A single glycine lies at the heart of this site on a cold-shock protein from unclassified Acidobacteriota. It has no side chain to offer, so the binder, a 117-residue nanobody, meets it through its backbone. Every structure and binding outcome here is a computer prediction, and none is measured in the lab.

Target: MNATIQQMHRDRGTGSLIGEDGKTYTFRRNAVRDGWFHDLSEGATVTFDAAEPHEKLEAVRVRLVRP

Starting nanobody: QVQLQESGGGLVQAGGSLRLSCKASGIILSTYWNTWYRQAPGKERELVALILTDGKINTVDSVKGRFTISRDNVQNTVYLEMNNLKPEDTAVYYCNANNLRRGLSYWGQGTQVTVSS

The two are predicted to dock like this:
Amino acid sequence: MNATIQQMHRDRGTGSLIGEDGKTYTFRRNAVRDGWFHDLSEGATVTFDAAEPHEKLEAVRVRLVRP
Amino acid sequence: QVQLQESGGGLVQAGGSLRLSCKASGIILSTYWNTWYRQAPGKERELVALILTDGKINTVDSVKGRFTISRDNVQNTVYLEMNNLKPEDTAVYYCNANNLRRGLSYWGQGTQVTVSS
Repeated sequence: MNATIQQMHRDRGTGSLIGEDGKTYTFRRNAVRDGWFHDLSEGATVTFDAAEPHEKLEAVRVRLVRP
Repeated sequence: QVQLQESGGGLVQAGGSLRLSCKASGIILSTYWNTWYRQAPGKERELVALILTDGKINTVDSVKGRFTISRDNVQNTVYLEMNNLKPEDTAVYYCNANNLRRGLSYWGQGTQVTVSS
């Protein structure tokens, strides 16, 4: 699913994103793939998978979409 | 050449109102996600409100009922109507246009909003 970065909490190594489903998901540094957590910024586009259980609204396999 | 230009910021007393504008050139805003972010001194930038390509709106809880995002497709402009402003709303406000399929993201330069008590 595609999403935009809503906010980075760089001091905690976490972030939030809004997916195309309109839901807010959280992610940790270790969920980032094919790049570095510190390269993500607010307003960037990522792809992600919703972690199971889906009701927790956690994102995994977070990847920066490059133009 | 893509350009986003914010305007409408300024100094206002608590309880007051402002309307921010973001005029775009070089892209058609309605084909992008249009977002207002803000950044207060010493804090991370945060999303405030967004309007999707289909016109659906999402607003963060801290400003829900006080801030309204809208888009004028004829003027290629997105707005943030801010009512009942509080000192904690003091920040630089940025507009962003994001094409989620292409990873294209454009930013304005920001407009300062200062809310005095």

Residues are numbered sequentially along each chain, not by an antibody scheme. The glycine is the target's Gly43, whose backbone hydrogen-bonds with the binder's Tyr37, Asn98 and Ser105. Each variant makes one swap in the current lead, initially the starting nanobody, and is compared with that lead.

## Arg101 to Leu

Arg101 to Leu in CDR3: probably a neutral change for binding. Both side chains only graze the target's Asn2, which may be why removing the charge matters so little. The binder's Leu100 loses its backbone hydrogen bond to Asn2, at no evident net cost. Arg101 stays.

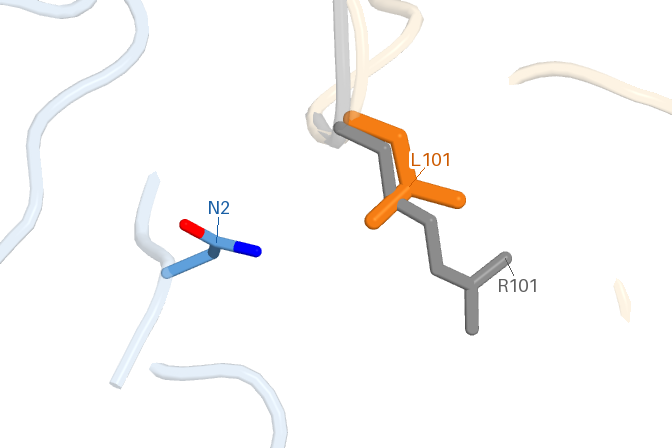
Arg101 to Leu near Asn2, with the old side chain gray, the new one orange and the target's residues blue. Each close-up shows one of several predicted models, with close polar atoms joined by dashes; some don't hold up in repeat predictions, and the text doesn't count them.

## Leu50 to Asp

When Leu50 to Asp is modeled in CDR2, the complex is strongly destabilized. Leucine rests against the target's Ile18, while the variant finds no reliable placement on the target. A carboxylate is likely a poor partner for this hydrophobic side chain, since burying it costs its hydration. Leu50 stays.

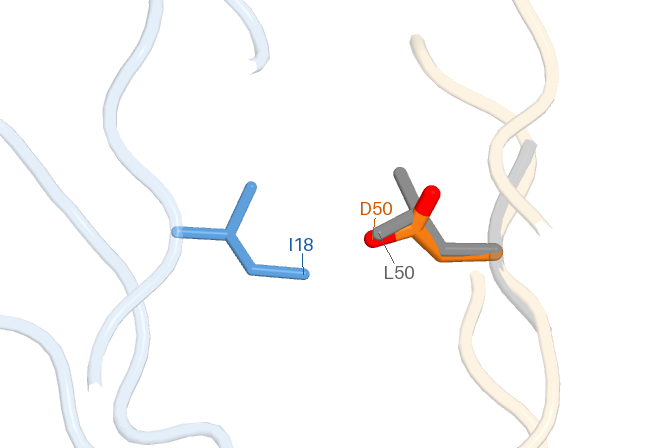
Leu50 to Asp beside the target's Ile18, with the variant laid onto the earlier design's pose.

## Leu100 to Arg

Applied to the current lead, Leu100 to Arg in CDR3 is predicted to disfavor binding. Leucine lies against the target's Asn2, Ala3 and Thr45. Arginine keeps the contact and backbone hydrogen bond with Asn2, but gives up Ala3 and Thr45 and forms a salt bridge with the target's Glu20. That ion pair apparently cannot repay the lost packing, even with the binder's Trp33 now reaching Ala3. The swap is dropped.

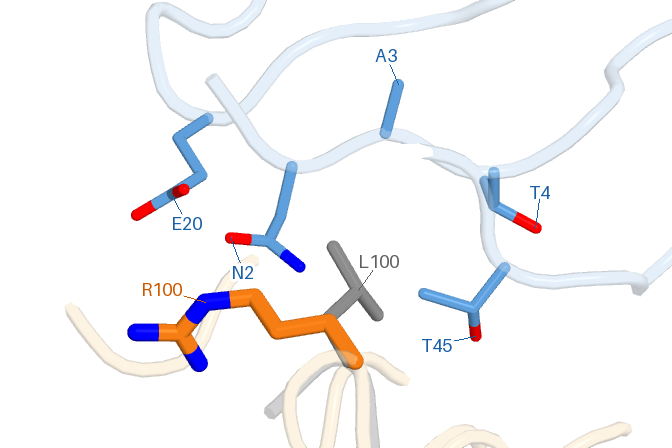
Leu100 to Arg among the target's Asn2, Ala3, Thr4, Glu20 and Thr45.

## Asn98 to His

Of the current lead and the Asn98 to His variant, the better predicted binder is the lead. This CDR3 asparagine hydrogen-bonds to the target's Thr4, Thr45 and Gly43 backbone. Histidine preserves these bonds and adds packing on Thr4, Ala44 and Thr45.

The losses fall elsewhere in the binder: Leu100 and Ser105 lose their hydrogen bonds to the target, and Trp107 leaves the target's Glu42. The larger ring seems to fit only by displacing its neighbors. Asn98 stays.

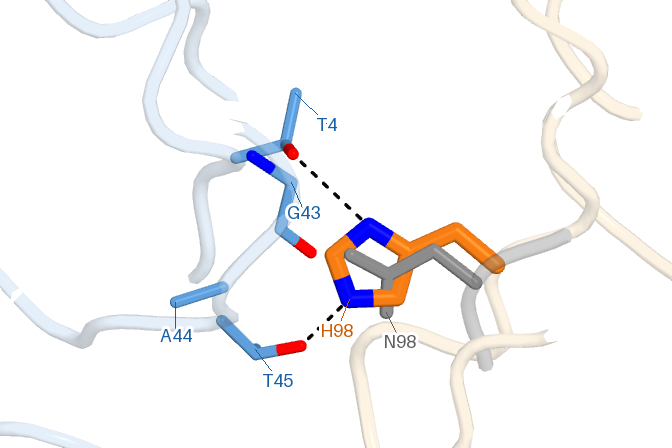
Asn98 to His with the target's Thr4, Gly43, Ala44 and Thr45.

## Asn96 to Thr

Asn96 to Thr in CDR3: probably a worse binder. Asparagine just brushes the target's Gly43, and threonine makes no lasting contact. The binder's Asn98 also loses its hydrogen bond to Thr45, and Trp107 comes off Gly43, suggesting that Asn96 helps position other interface residues. It is retained.

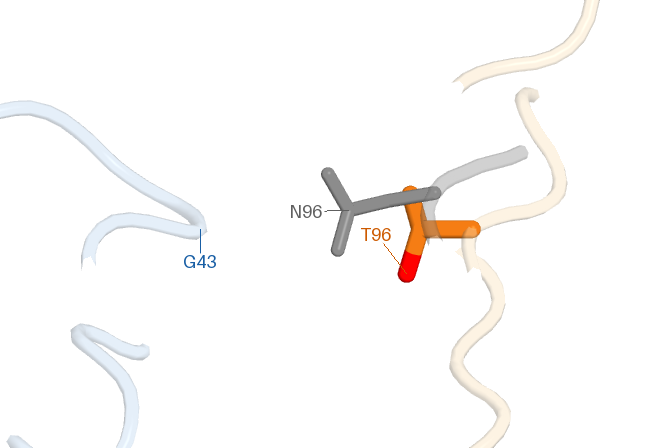
Asn96 to Thr near the target's Gly43.

## Ser105 to Thr

With Ser105 to Thr modeled in CDR3, the stability of the complex is essentially unaffected. Both residues carry a hydroxyl and hydrogen-bond to the target's Gly43 backbone. The extra methyl appears to be tolerated without adding anything, and the lead keeps serine.

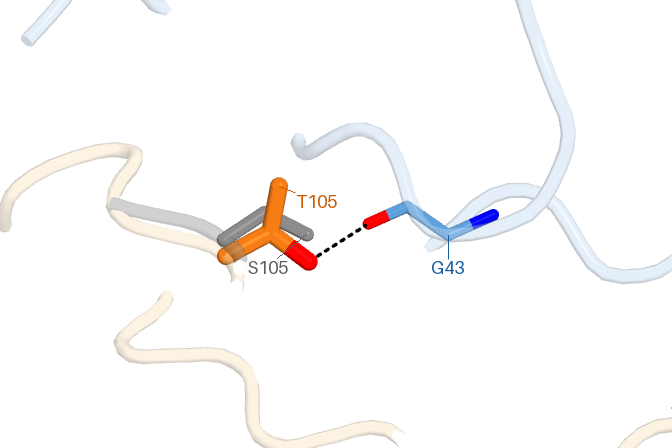
Ser105 to Thr beside the target's Gly43.

## Leu100 to Ile

In the current lead, Leu100 to Ile is predicted to favor binding. Isoleucine keeps the backbone hydrogen bond to the target's Asn2 and the packing on Asn2, Ala3 and Thr45, and also reaches Thr4. It is the same size as leucine but branches closer to the backbone, a shape that seems to suit this strand surface better. The variant becomes the current lead.

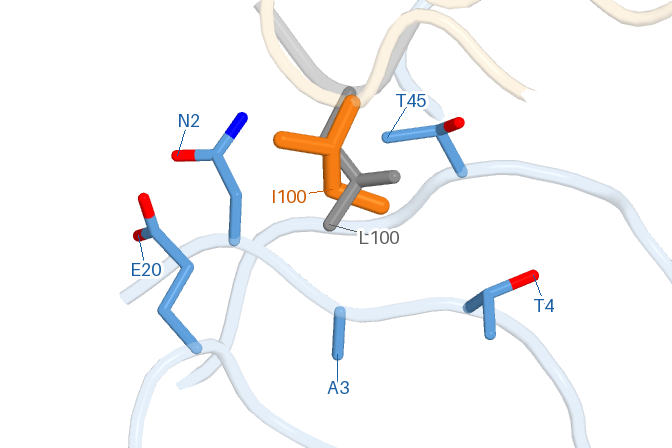
Leu100 to Ile among the target's Asn2, Ala3, Thr4, Glu20 and Thr45.

## Ile100 to Pro

Between the current lead and the Ile100 to Pro variant, the lead is expected to bind better. Proline still touches the target's Asn2 but loses the backbone hydrogen bond to it, along with the packing on Ala3, Thr4 and Thr45. Its ring has no backbone NH and restricts the loop's shape, and either could contribute. Ile100 stays.

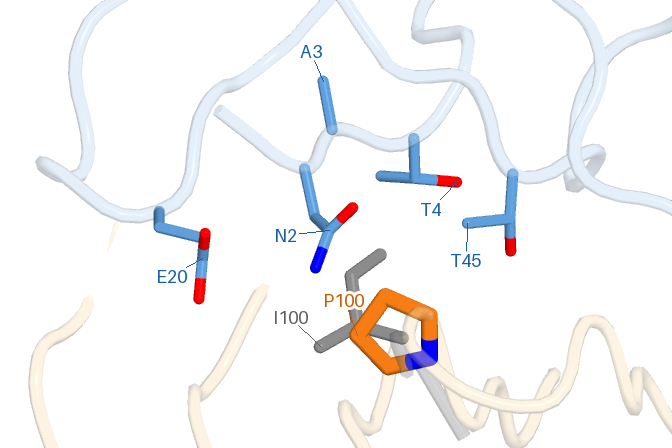
Ile100 to Pro among the target's Asn2, Ala3, Thr4, Glu20 and Thr45.

## Leu104 to Asn

Leu104 to Asn in CDR3: probably a better binder. In the current lead, leucine makes only glancing contact with the target's Pro67, and asparagine does the same, so the contacts do not explain the gain. A polar residue may simply suit a spot with so little to pack against. Asn104 is carried forward.

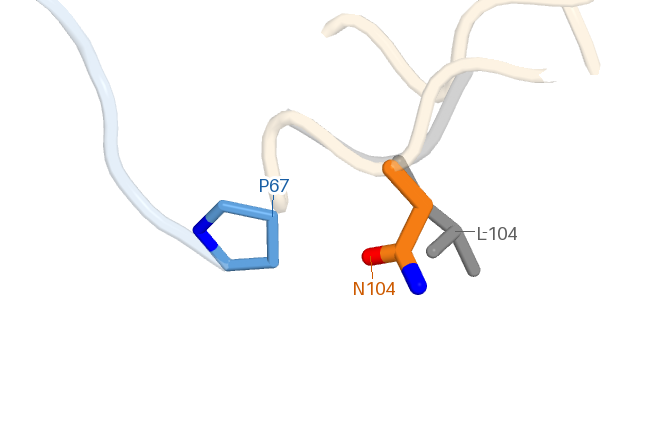
Leu104 to Asn near the target's Pro67.

## Ser105 to Trp

Modeling Ser105 to Trp gives a much less stable complex. Tryptophan settles against the target's Ala44 and Thr45 but loses serine's hydrogen bond to the Gly43 backbone. A new bond from the binder's Glu44 to the target's Arg10 backbone does not compensate. Given that threonine is tolerated, the position seems to call for a small hydroxyl side chain. Ser105 stays.

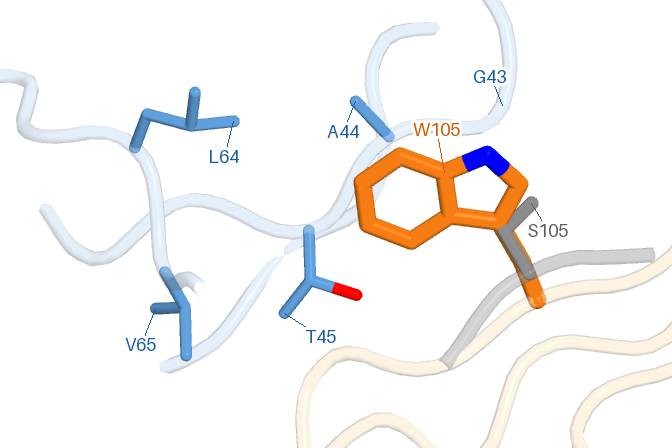
Ser105 to Trp with the target's Gly43, Ala44, Thr45, Leu64 and Val65.

## Ile100 to Phe

Applied to the current lead, Ile100 to Phe is predicted to disfavor binding strongly. Phenylalanine holds the backbone hydrogen bond to the target's Asn2 but none of isoleucine's packing. The binder's Trp33, Leu52 and Asn58 pick up contacts, while Arg45 leaves Glu42, Asn98 loses its bond to Thr4, and Arg101 loses the salt bridge to Glu20 that it makes in the lead.

Hydrophobicity alone is evidently not enough, and the broad ring probably shifts the whole interface. Ile100 stays.

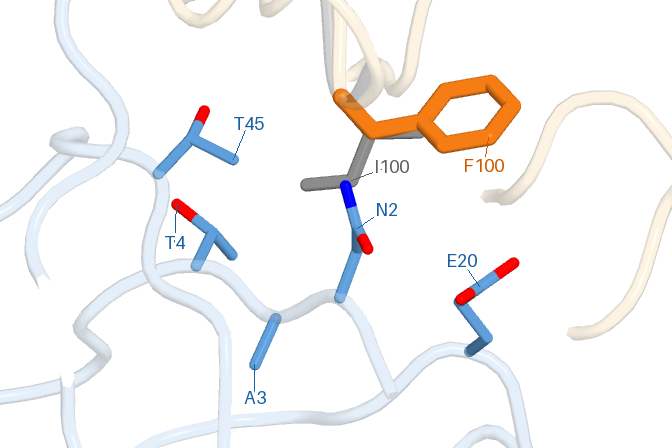
Ile100 to Phe among the target's Asn2, Ala3, Thr4, Glu20 and Thr45.

## Asn58 to Ile

Of the current lead and the Asn58 to Ile variant, the better predicted binder is the variant. This CDR2 asparagine touches the target's Ile18 and hydrogen-bonds to the Gly22 backbone. Isoleucine gives up both and lies against Gly22 instead. The contacts alone do not account for the gain, though a hydrogen bond that competes with water may be worth less than nonpolar cover over a glycine. Ile58 joins the lead.

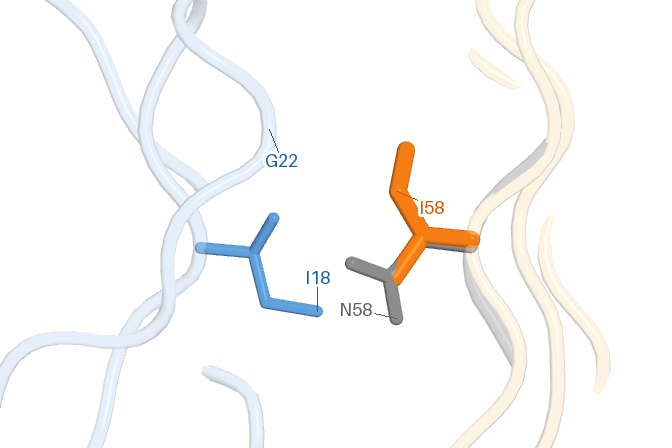
Asn58 to Ile beside the target's Ile18 and Gly22.

## Asn98 to Tyr

Asn98 to Tyr: probably a far worse binder. Asparagine links the target's Thr4, Thr45 and Gly43, whereas the variant yields no trustworthy bound structure. Together with the histidine result, this suggests that the space fits a compact amide and that larger rings are increasingly disruptive. Asn98 stays.

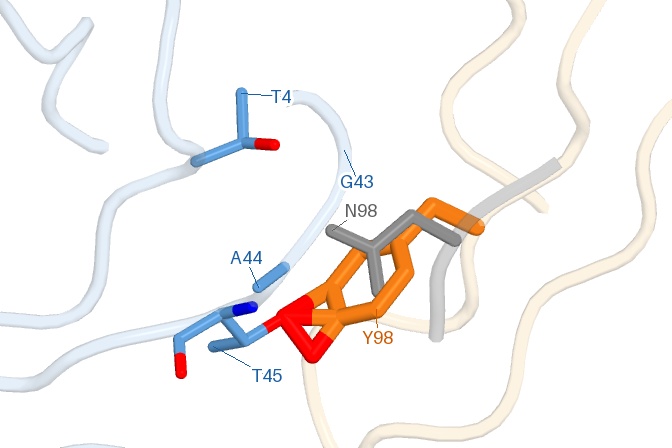
Asn98 to Tyr with the target's Thr4, Gly43, Ala44 and Thr45.

## Gly103 to Leu

When Gly103 to Leu is modeled in CDR3, the complex is sharply destabilized. Glycine skims the target's Thr45, Val65 and Pro67, and leucine makes firmer contact with Val65, Arg66 and Pro67. However, the binder's Tyr37 comes off Gln6, and Ile100 loses its backbone bond to Asn2. The added side chain may push the binder out of position or alter the loop. Gly103 stays.

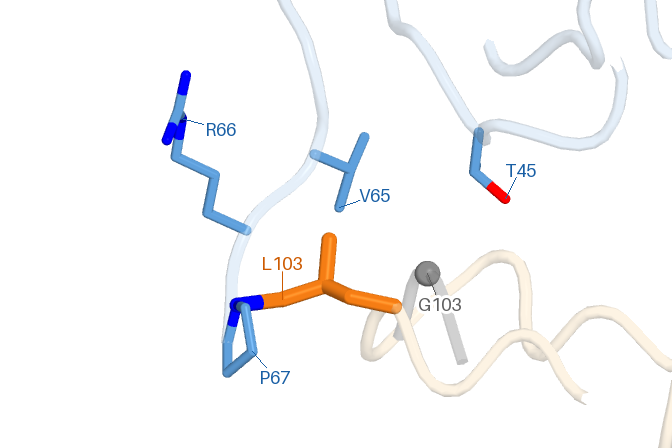
Gly103 to Leu with the target's Thr45, Val65, Arg66 and Pro67.

## Leu50 to Arg

In the current lead, Leu50 to Arg is expected to disfavor binding heavily. Leucine sits on the target's Ile18, and with arginine the binder cannot be placed with any confidence. Both charges fare badly here, one on a short side chain and one on a long one, which points to a need for nonpolar contact. Leu50 stays.

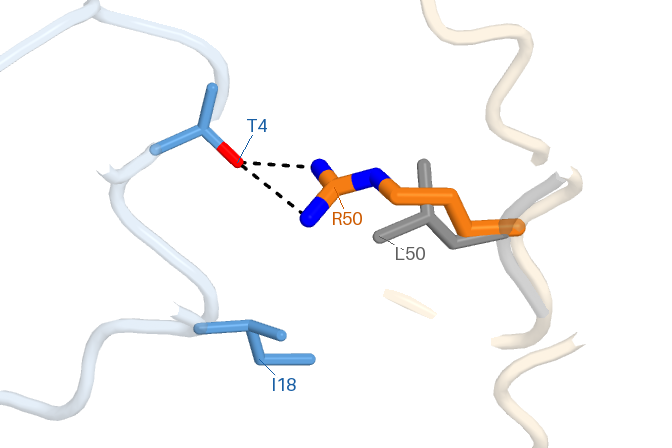
Leu50 to Arg near the target's Thr4 and Ile18.

## Asn99 to Gln

Set against the Asn99 to Gln variant, the current lead is the better predicted binder. This CDR3 asparagine hardly reaches the target's Thr45, and the longer glutamine has no consistent target contact. So small a difference does not explain the decline, though an effect on loop shape is possible. Asn99 stays.

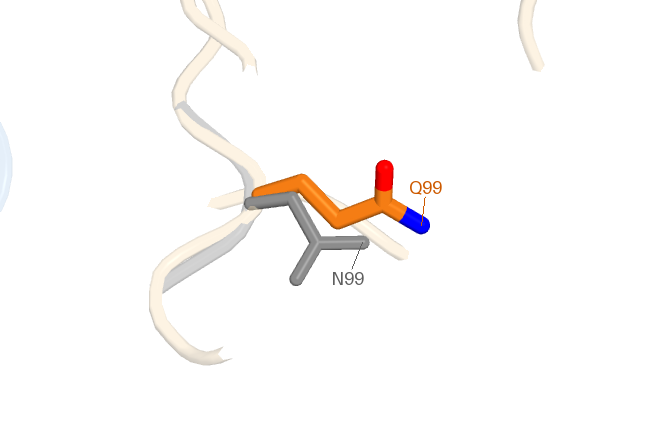
Asn99 to Gln, with no target residue close enough to be drawn.

## Gly103 to Asn

Gly103 to Asn: probably a much worse binder. Where glycine only skims the target, asparagine lies against Ala44, Thr45 and Val65 and hydrogen-bonds to the latter two. The binder's Ile100 trades its backbone bond to Asn2 for one to Thr45, Tyr37 leaves Gln6, and Asn98 loses its bond to Thr4.

Leucine and asparagine differ in chemistry yet both break the Gln6 and Asn2 contacts, so the position likely needs glycine's small size or backbone freedom. Gly103 stays.

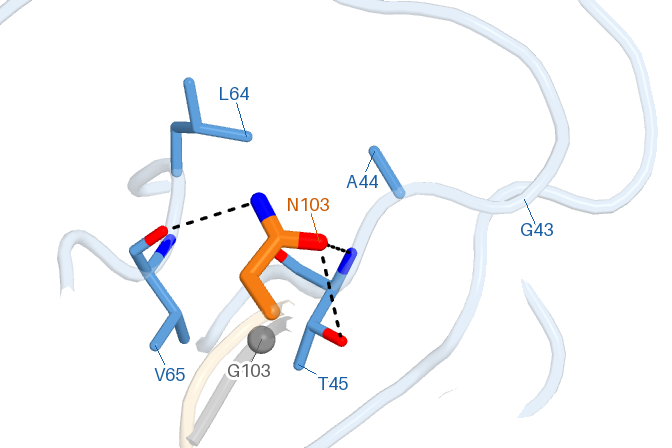
Gly103 to Asn with the target's Gly43, Ala44, Thr45, Leu64 and Val65.

## The resulting design

The best design overall carries Leu100 to Ile, Leu104 to Asn and Asn58 to Ile. It is predicted to bind far better than the starting nanobody, with a confidently modeled interface.

Final nanobody: QVQLQESGGGLVQAGGSLRLSCKASGIILSTYWNTWYRQAPGKERELVALILTDGKIITVDSVKGRFTISRDNVQNTVYLEMNNLKPEDTAVYYCNANNIRRGNSYWGQGTQVTVSS

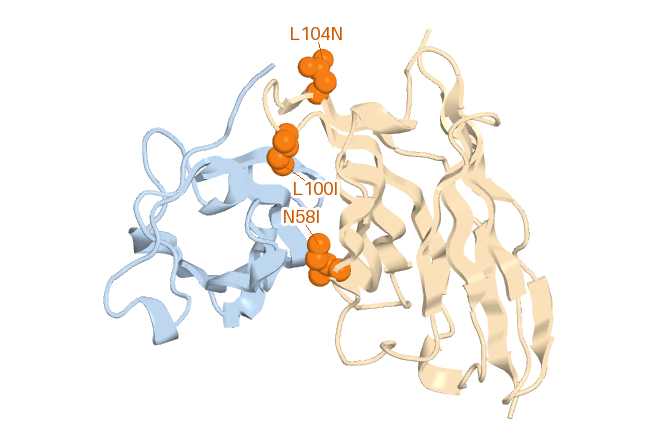
The final complex, with the target pale blue, the binder pale orange and the side chains that differ from the start as orange spheres.

## What the target wants

Much of the modeled interface rests on framework residues that no variant tests. The binder's Tyr37 hydrogen-bonds to the backbones of the target's Ile5 and Gly43, and Leu47 pairs backbone to backbone with Gln6. The binder's Glu44 forms a salt bridge with Arg10, and Trp107 covers Glu42 and Gly43.

In CDR3, the predictions favor a compact amide at 98 to link the target's Thr4, Thr45 and Gly43, isoleucine at 100 against the stretch from Asn2 to Thr4, and a small hydroxyl at 105 for the Gly43 backbone. They also favor glycine at 103 and asparagine at 96, 99 and 104, despite little direct contact. In CDR2, they favor nonpolar side chains, with Leu50 on the target's Ile18 and Ile58 on Gly22.

The predictions argue against charge at binder position 50, aromatic rings at 98, 100 and 105, arginine or proline at 100, and a side chain at 103. New contacts tend not to help when they come at the expense of the existing ones along the target's strands.